Side-chain swaps in a nanobody against ribosomal protein uL29

The target was large ribosomal subunit protein uL29 from Pseudomonadota.

Target sequence: MSAKDLRTKSAAELQKELLDLRREQFNLRMARATGQAAKPDQFSKVRRNIARLKTVQGEQRRAAKGK

Starting nanobody, numbered sequentially along the chain: EVQLVESGGGLVQPGRSLTLSCAASGSSSSTYIRGWYRQAPGKQRELVAAIREELINSADSVKGRFTISRDNAKNSIYLQMNSLRPEDTALYYCARLSLDADEDDYWGQGTQVTVSS

Backbone model:
């Protein structure tokens, strides 16, 4: 998931993607607590994607305000 | 420091219900994951149900039978266990987990649930 791809999405689509990523983060953390093998690549990937999404959401909010 | 105290376990017949409670001491935040895990003899610890803000996840084996809830004013979580089965027999632990890898996780001592006729 790249910022370029995210910039083509509506505000509603971005919010849906964010909720899905937060649920994935939640699920990964809960699985780690059972003693299952860690998946550190997945944790980092989800964290980075959430950060990119929030950046694009901020861009969209600023663009709407500037009008 | 956080201390978690479970209560509500016991011996019950199959098909009956129990409610587990877990009170936490210290500071609370809805951003922490609060949850129930269980461990039967000779098995690995497994997730039962967990809650963070509005997100809830439950193990497939308990969906439709167990419900997690939270009371922020009492810094407590609950597990309503309905239609209990012998395979639900285990030591049930409550937990408080952080998404931040640098923070400690906290576990209770466990409360035993035994489902037997």
């Amino acid at each position: 998931m790249s910022a370029k791809d995210l910039r083509t999405k509506s505000a509603a689509e971005l919010q849906k993607e964010l909720l899905d990523l937060r649920r994935e983060q939640f699920n990964l953390r809960m699985a780690r607590a059972t003693g299952q093998a860690a998946k550190p690549d997945q944790f980092s990937k989800v964290r980075r994607n959430i950060a990119r999404l929030k950046t694009v959401q901020g861009e969209q909010r600023r663009a709407a305000k500037g009008k | 420091e956080v201390q978690l105290v479970e209560s509500g376990g016991g011996l019950v017949q199959p098909g009956r219900s129990l409610t587990l409670s877990c009170a936490a001491s210290g500071s609370s935040s809805s951003t922490y994951i609060r949850g129930w895990y269980r461990q039967a003899p000779g098995k690995q610890r497994e997730l039962v149900a967990a809650i963070r803000e509005e997100l809830i996840n439950s193990a497939d084996s308990v969906k439709g039978r167990f419900t997690i809830s939270r009371d922020n004013a009492k810094n407590s979580i609950y597990l309503q266990m309905n239609s209990l089965r012998p395979e639900d027999t285990a030591l049930y632990y409550c937990a408080r987990l952080s998404l931040d890898a640098d923070e400690d996780d906290y576990w209770g001592q466990g409360t035993q649930v035994t489902v037997s006729s």

All structures and effects on binding described here were computed, not measured.

The first mutant combined A50V and I51L in CDR2, the nanobody's second binding loop, with L97V and S98N in CDR3. It was a predicted loss. Neither it nor the starting design could be placed reliably on the target, so no contact could explain the difference.

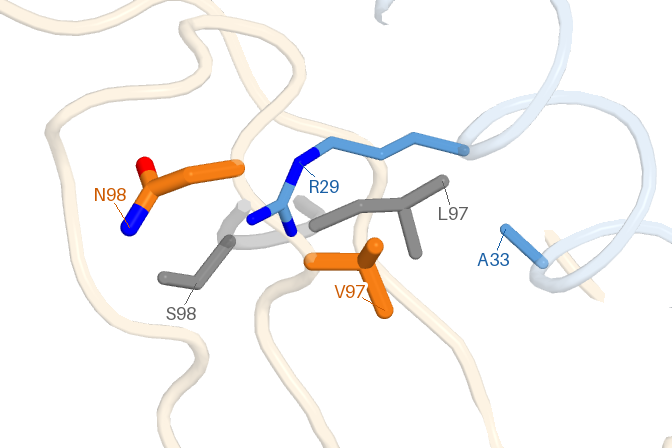
L97V and S98N, with old side chains in gray, new ones in orange, and target residues Arg29 and Ala33 in blue. In every panel, a dashed line is a polar contact in that particular model; only those that persist from model to model count as bonds in the text.

A50W, I51M and R52F, again made on the starting design, were expected to reduce affinity. They brought two large aromatic rings into CDR2 and removed a positive charge, but the binding mode remained uncertain.

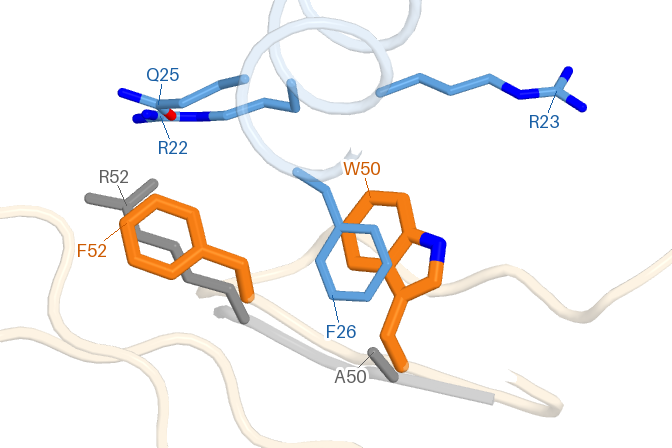
A50W and R52F with target Arg22, Arg23, Gln25 and Phe26, the old binder laid onto the new pose.

N57I on its own was predicted to be deleterious. A polar amide in CDR2 became a branched hydrocarbon, with no dependable structure to show why that hurt.

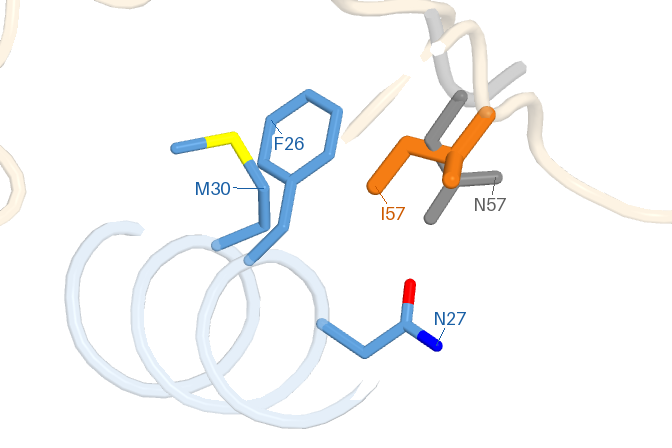
N57I with target Phe26, Asn27 and Met30.

R52V was predicted to be neutral. Trading this long, charged CDR2 side chain for a short hydrophobic one left the nanobody's placement unresolved, and the swap was not kept.

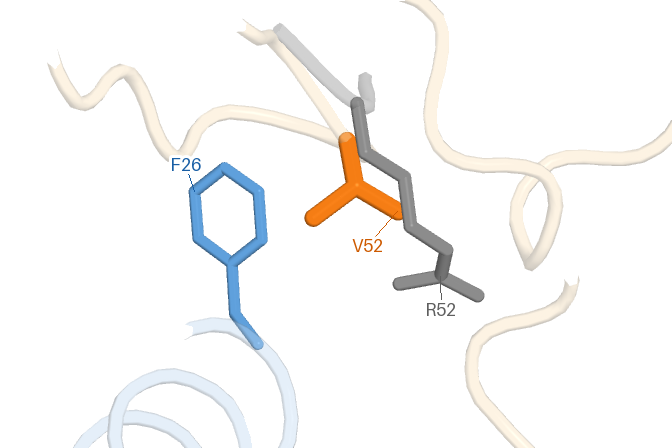
R52V with target Phe26.

With I33Y in CDR1 and I51F, I56L and N57D in CDR2, the nanobody was less likely to bind, by the model. The added rings and negative charge produced no clear interface, and the loss could not be assigned to any one swap.

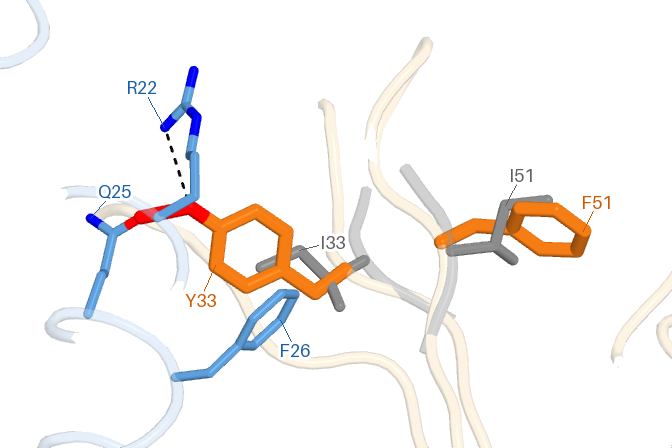
I33Y and I51F with target Arg22, Gln25 and Phe26, the old binder laid onto the new pose.

R52A in CDR2, together with S98P and A101P in CDR3, made little predicted difference. Prolines restrict a loop's backbone, but any stiffening here did not settle the nanobody on the target.

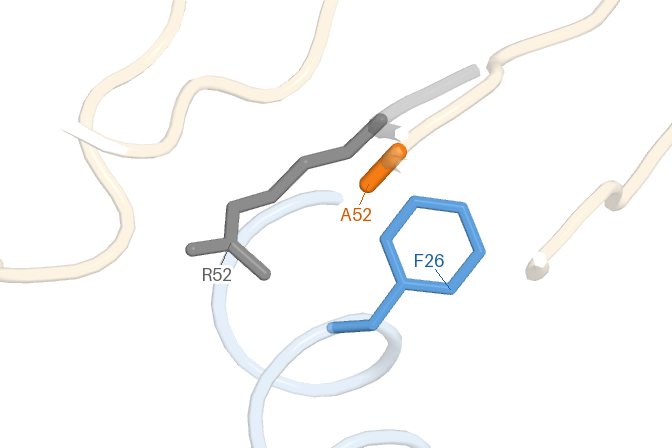
R52A with target Phe26.

I56V was expected to leave affinity about the same. It trimmed one carbon from a CDR2 side chain, and the complex stayed poorly defined.

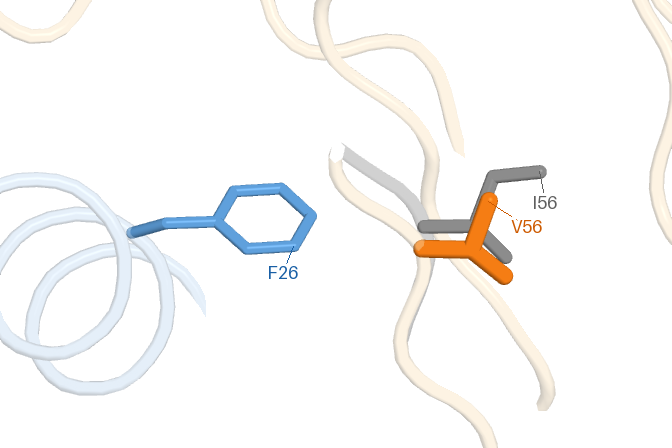
I56V with target Phe26.

Combining I51L and I56G in CDR2 with L99Y in CDR3 gave a predicted loss. Glycine loosens a backbone and tyrosine needs more room than leucine, though the structures were too uncertain to implicate either.

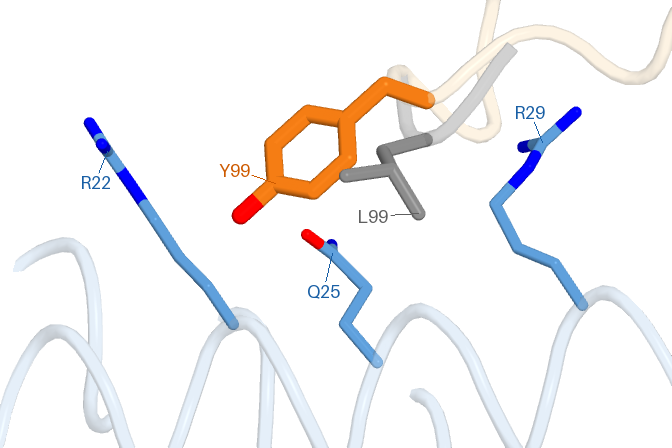
L99Y with target Arg22, Gln25 and Arg29, the old binder laid onto the new pose.

The CDR2 swaps A50E, L55Y and N57L were predicted to be deleterious. They introduced an acid, a phenol ring and an aliphatic side chain at once, without trustworthy contacts to interpret.

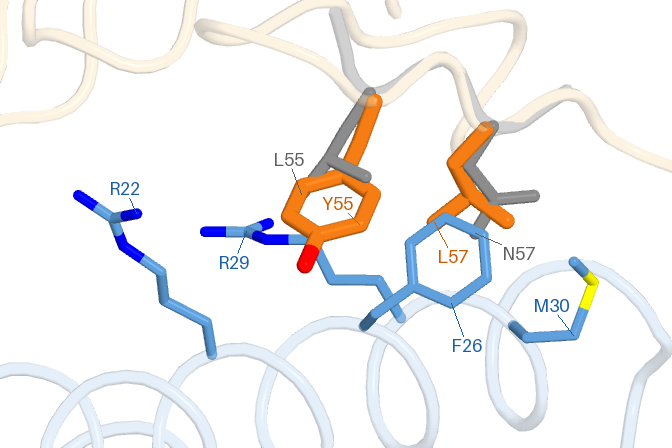
N57L and L55Y with target Arg22, Phe26, Arg29 and Met30, the old binder laid onto the new pose.

L97F left the nanobody about as likely to bind, by the model. A larger, aromatic side chain at this CDR3 position was not enough to define an interface.

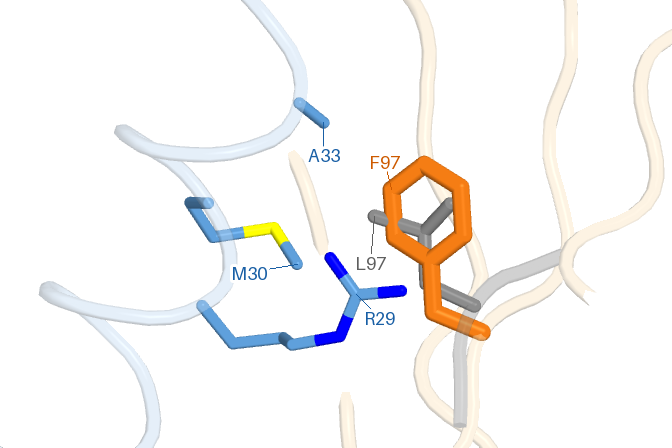
L97F with target Arg29, Met30 and Ala33.

R52S was predicted to be neutral, with the binding mode still unclear. Since valine had behaved alike, simply removing the binder's Arg52 seemed insufficient. The starting sequence remained the best design so far.

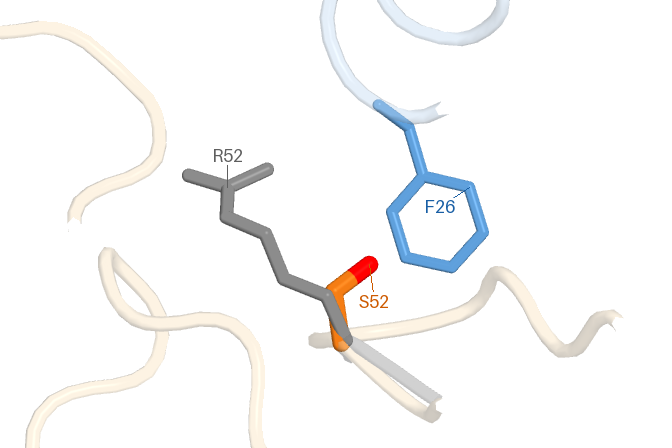
R52S with target Phe26.

The CDR2 swaps R52L, L55F and N57Y gave a predicted gain. The nanobody now took up a credible position against a helical stretch of the target, with all three new side chains touching the target's Phe26. The binder's Phe55 also lay against target Leu19, Arg22 and Arg23, while its Tyr57 reached target Met30 and Thr34.

Exposed phenylalanine and methionine side chains suit hydrophobic partners, and arginine can offer a ring both its hydrocarbon stem and its flat charged tip. Covering this patch probably anchored the nanobody, although no single swap could be credited. All three were carried forward in the new best design so far.

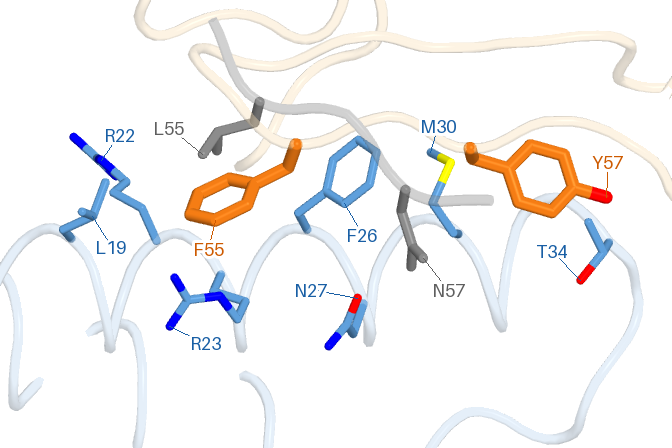
L55F and N57Y with target Leu19, Arg22, Arg23, Phe26, Met30 and Thr34.

On that background, L52I, E53N and F55D were expected to reduce affinity sharply. Beforehand, the binder's Leu52 and Phe55 had covered target Phe26, and its Glu53 had grazed target Leu19 and Arg22. Afterwards, no reliable placement remained. Replacing a broad ring with a small acid beside a hydrophobic patch was a plausible cause, despite the target arginines nearby, but the other swaps may have contributed.

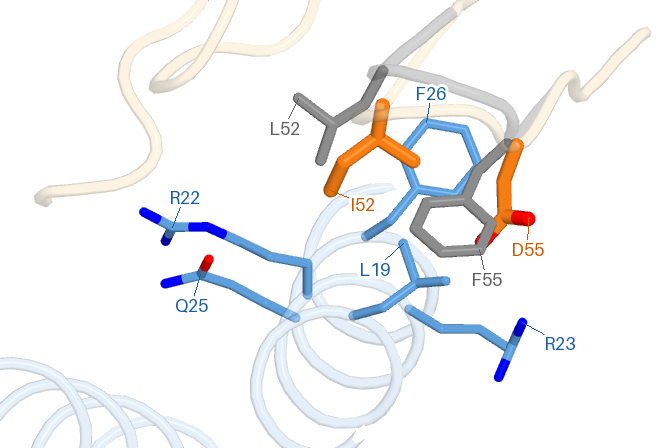
F55D and L52I with target Leu19, Arg22, Arg23 and Phe26, the mutant laid onto the earlier design's pose.

S30G and I33V in CDR1, E54Q in CDR2 and A101I in CDR3 were together predicted to be beneficial. The binder's smaller Val33 kept its contacts with target Phe26 and Met30 but let go of Arg29. Its Ile101 rested against target Pro40, whereas alanine had only brushed target Arg32. Binder position 30 had no consistent partner before or after, and position 54 still only skimmed target Leu19.

Elsewhere, the binder's Thr31 settled against target Arg22 with a hydrogen bond, and its Leu99 gained contact with target Arg29. The benefit may therefore have come from the loops seating differently. With all four swaps, this became the best design so far.

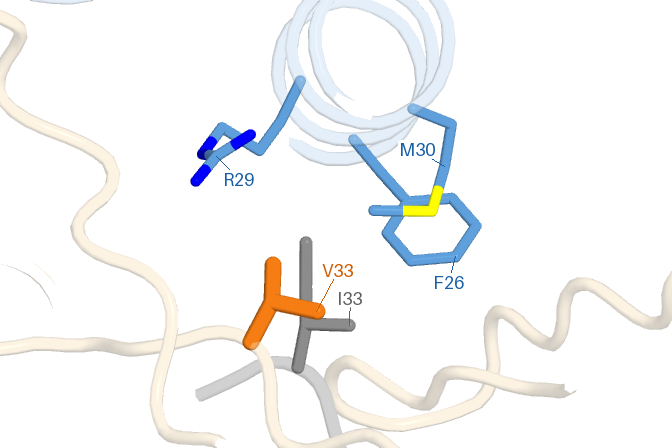
I33V with target Phe26, Arg29 and Met30.

A mutant carrying V33I, L52A, Y57S and I101P was less likely to bind, by the model. The binder's Ala52 and Ser57 still touched target Phe26, but Ser57 fell short of target Thr34, and Ile33 exchanged target Met30 for Arg29. Target Arg22 lost both its hydrogen bond with binder Thr31 and a salt bridge with binder Glu53.

There were new contacts too. The binder's Pro101 met target Phe43 and made a backbone hydrogen bond to target Arg32, while its Tyr37 touched target Ala33 and Thr34 and hydrogen-bonded to the Met30 backbone. These apparently could not make up for thinner cover over the hydrophobic patch and the bonds lost at target Arg22.

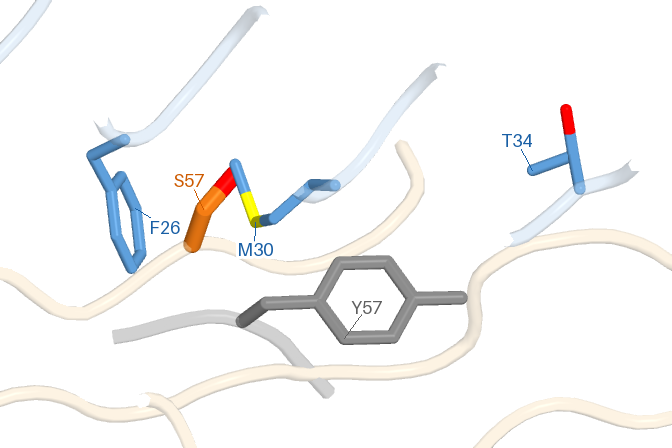
Y57S with target Phe26, Met30 and Thr34.

L52D, Y57F and L99D brought a large predicted loss, and the model could no longer place the nanobody with any certainty. The binder's Leu52 had sat against target Phe26, and its Leu99 against target Gln25 and Arg29. Aspartate is costly to take out of water, so it probably suited these packing roles poorly. Y57F kept the ring and removed only a hydroxyl, but its effect was not tested separately.

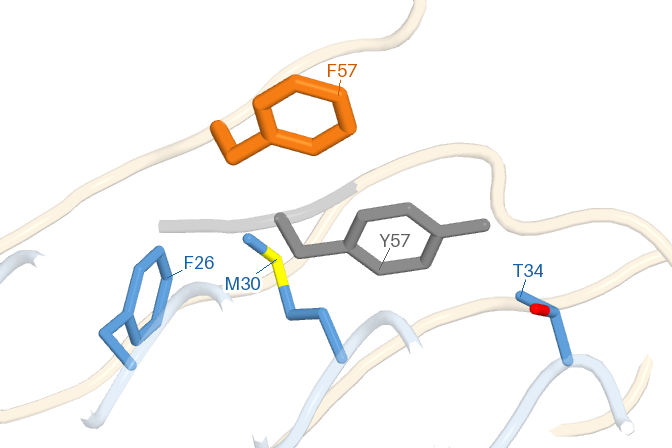
Y57F with target Phe26, Met30 and Thr34.

The single CDR1 swap T31D was expected to enhance affinity. Where the binder's Thr31 had touched and hydrogen-bonded to target Arg22, Asp31 formed a salt bridge with it, and the binder's Leu52 gained contact with the same arginine. Here the acid replaced a polar residue already facing a positive charge, which likely explained why it fitted. Asp31 was kept in the best design so far.

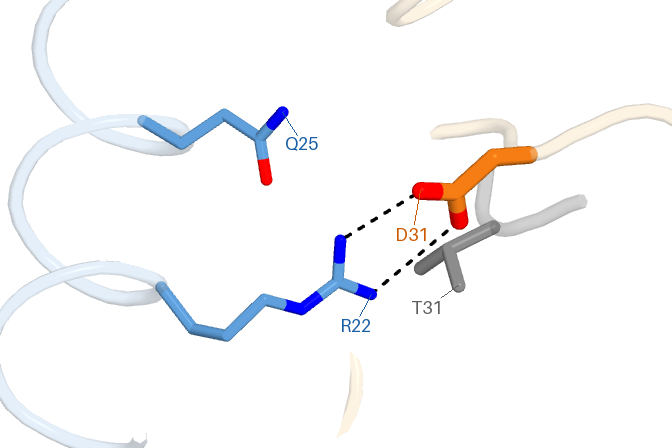
T31D with target Arg22 and Gln25.

L99Q in CDR3 was predicted to be deleterious. Leucine had nestled against target Gln25, Arg29 and Phe43, whereas glutamine made only glancing contact with target Arg22, Gln25 and Phe43. The binder's Val33 also lost target Met30, and its Leu47 lost target Thr34. New links appeared, including a salt bridge from binder Asp31 to target Lys54 and a hydrogen bond from binder Ser98 to target Arg32, but snug nonpolar packing seemed to be worth more.

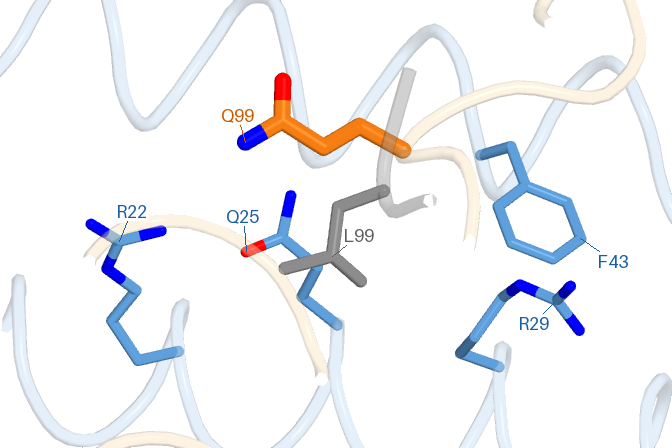
L99Q with target Arg22, Gln25, Arg29 and Phe43.

Together, D31N, E53D and Q54E were a predicted loss. The binder's Asn31 still touched target Arg22 but lacked the charge for a salt bridge. Its Asp53 preserved the other bridge to that arginine, its Glu54 remained at the fringe of target Leu19, and its Leu99 slipped away from target Phe43. Losing the charge at position 31 was the likeliest explanation, consistent with T31D, though this mutant did not isolate it.

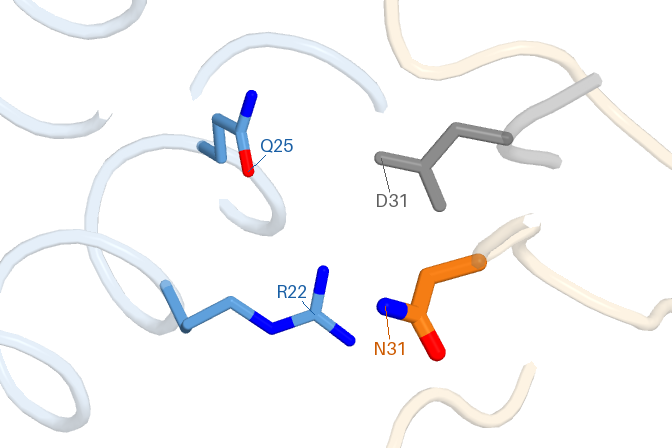
D31N with target Arg22 and Gln25.

The best design overall was the one reached with T31D, carrying S30G, T31D, I33V, R52L, E54Q, L55F, N57Y and A101I. It represented a large predicted gain over the start, with an interface modelled at moderate confidence.

Final sequence: EVQLVESGGGLVQPGRSLTLSCAASGSSSGDYVRGWYRQAPGKQRELVAAILEQFIYSADSVKGRFTISRDNAKNSIYLQMNSLRPEDTALYYCARLSLDIDEDDYWGQGTQVTVSS

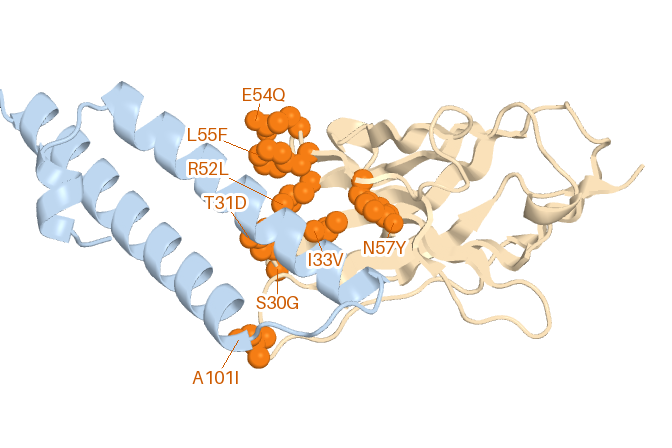
The whole final complex, with the target in pale blue, the binder in pale orange and side chains that differ from the start as orange spheres.

The predictions favored a binder that covered the target's Phe26 and Met30 with hydrophobic side chains: aromatic Phe55 and Tyr57 alongside Leu52, supported by Val33, Ala50 and the framework's Leu47. Around that core they favored acids facing arginines, with binder Asp31 and Glu53 paired to target Arg22, and binder Asp105 to target Arg29. CDR3 also held that second arginine through Leu97, the Ser98 backbone and Leu99, where a nonpolar side chain reaching target Phe43 was preferred to glutamine.

They disfavored mutants that put aspartate at the binder's packing positions 52, 55 or 99, shrank positions 52 and 57 together, or removed the charge at 31, though each of those changes came with other swaps. Overall, the model favored adding charge where a polar contact with a target arginine already existed, while leaving the hydrophobic cover intact.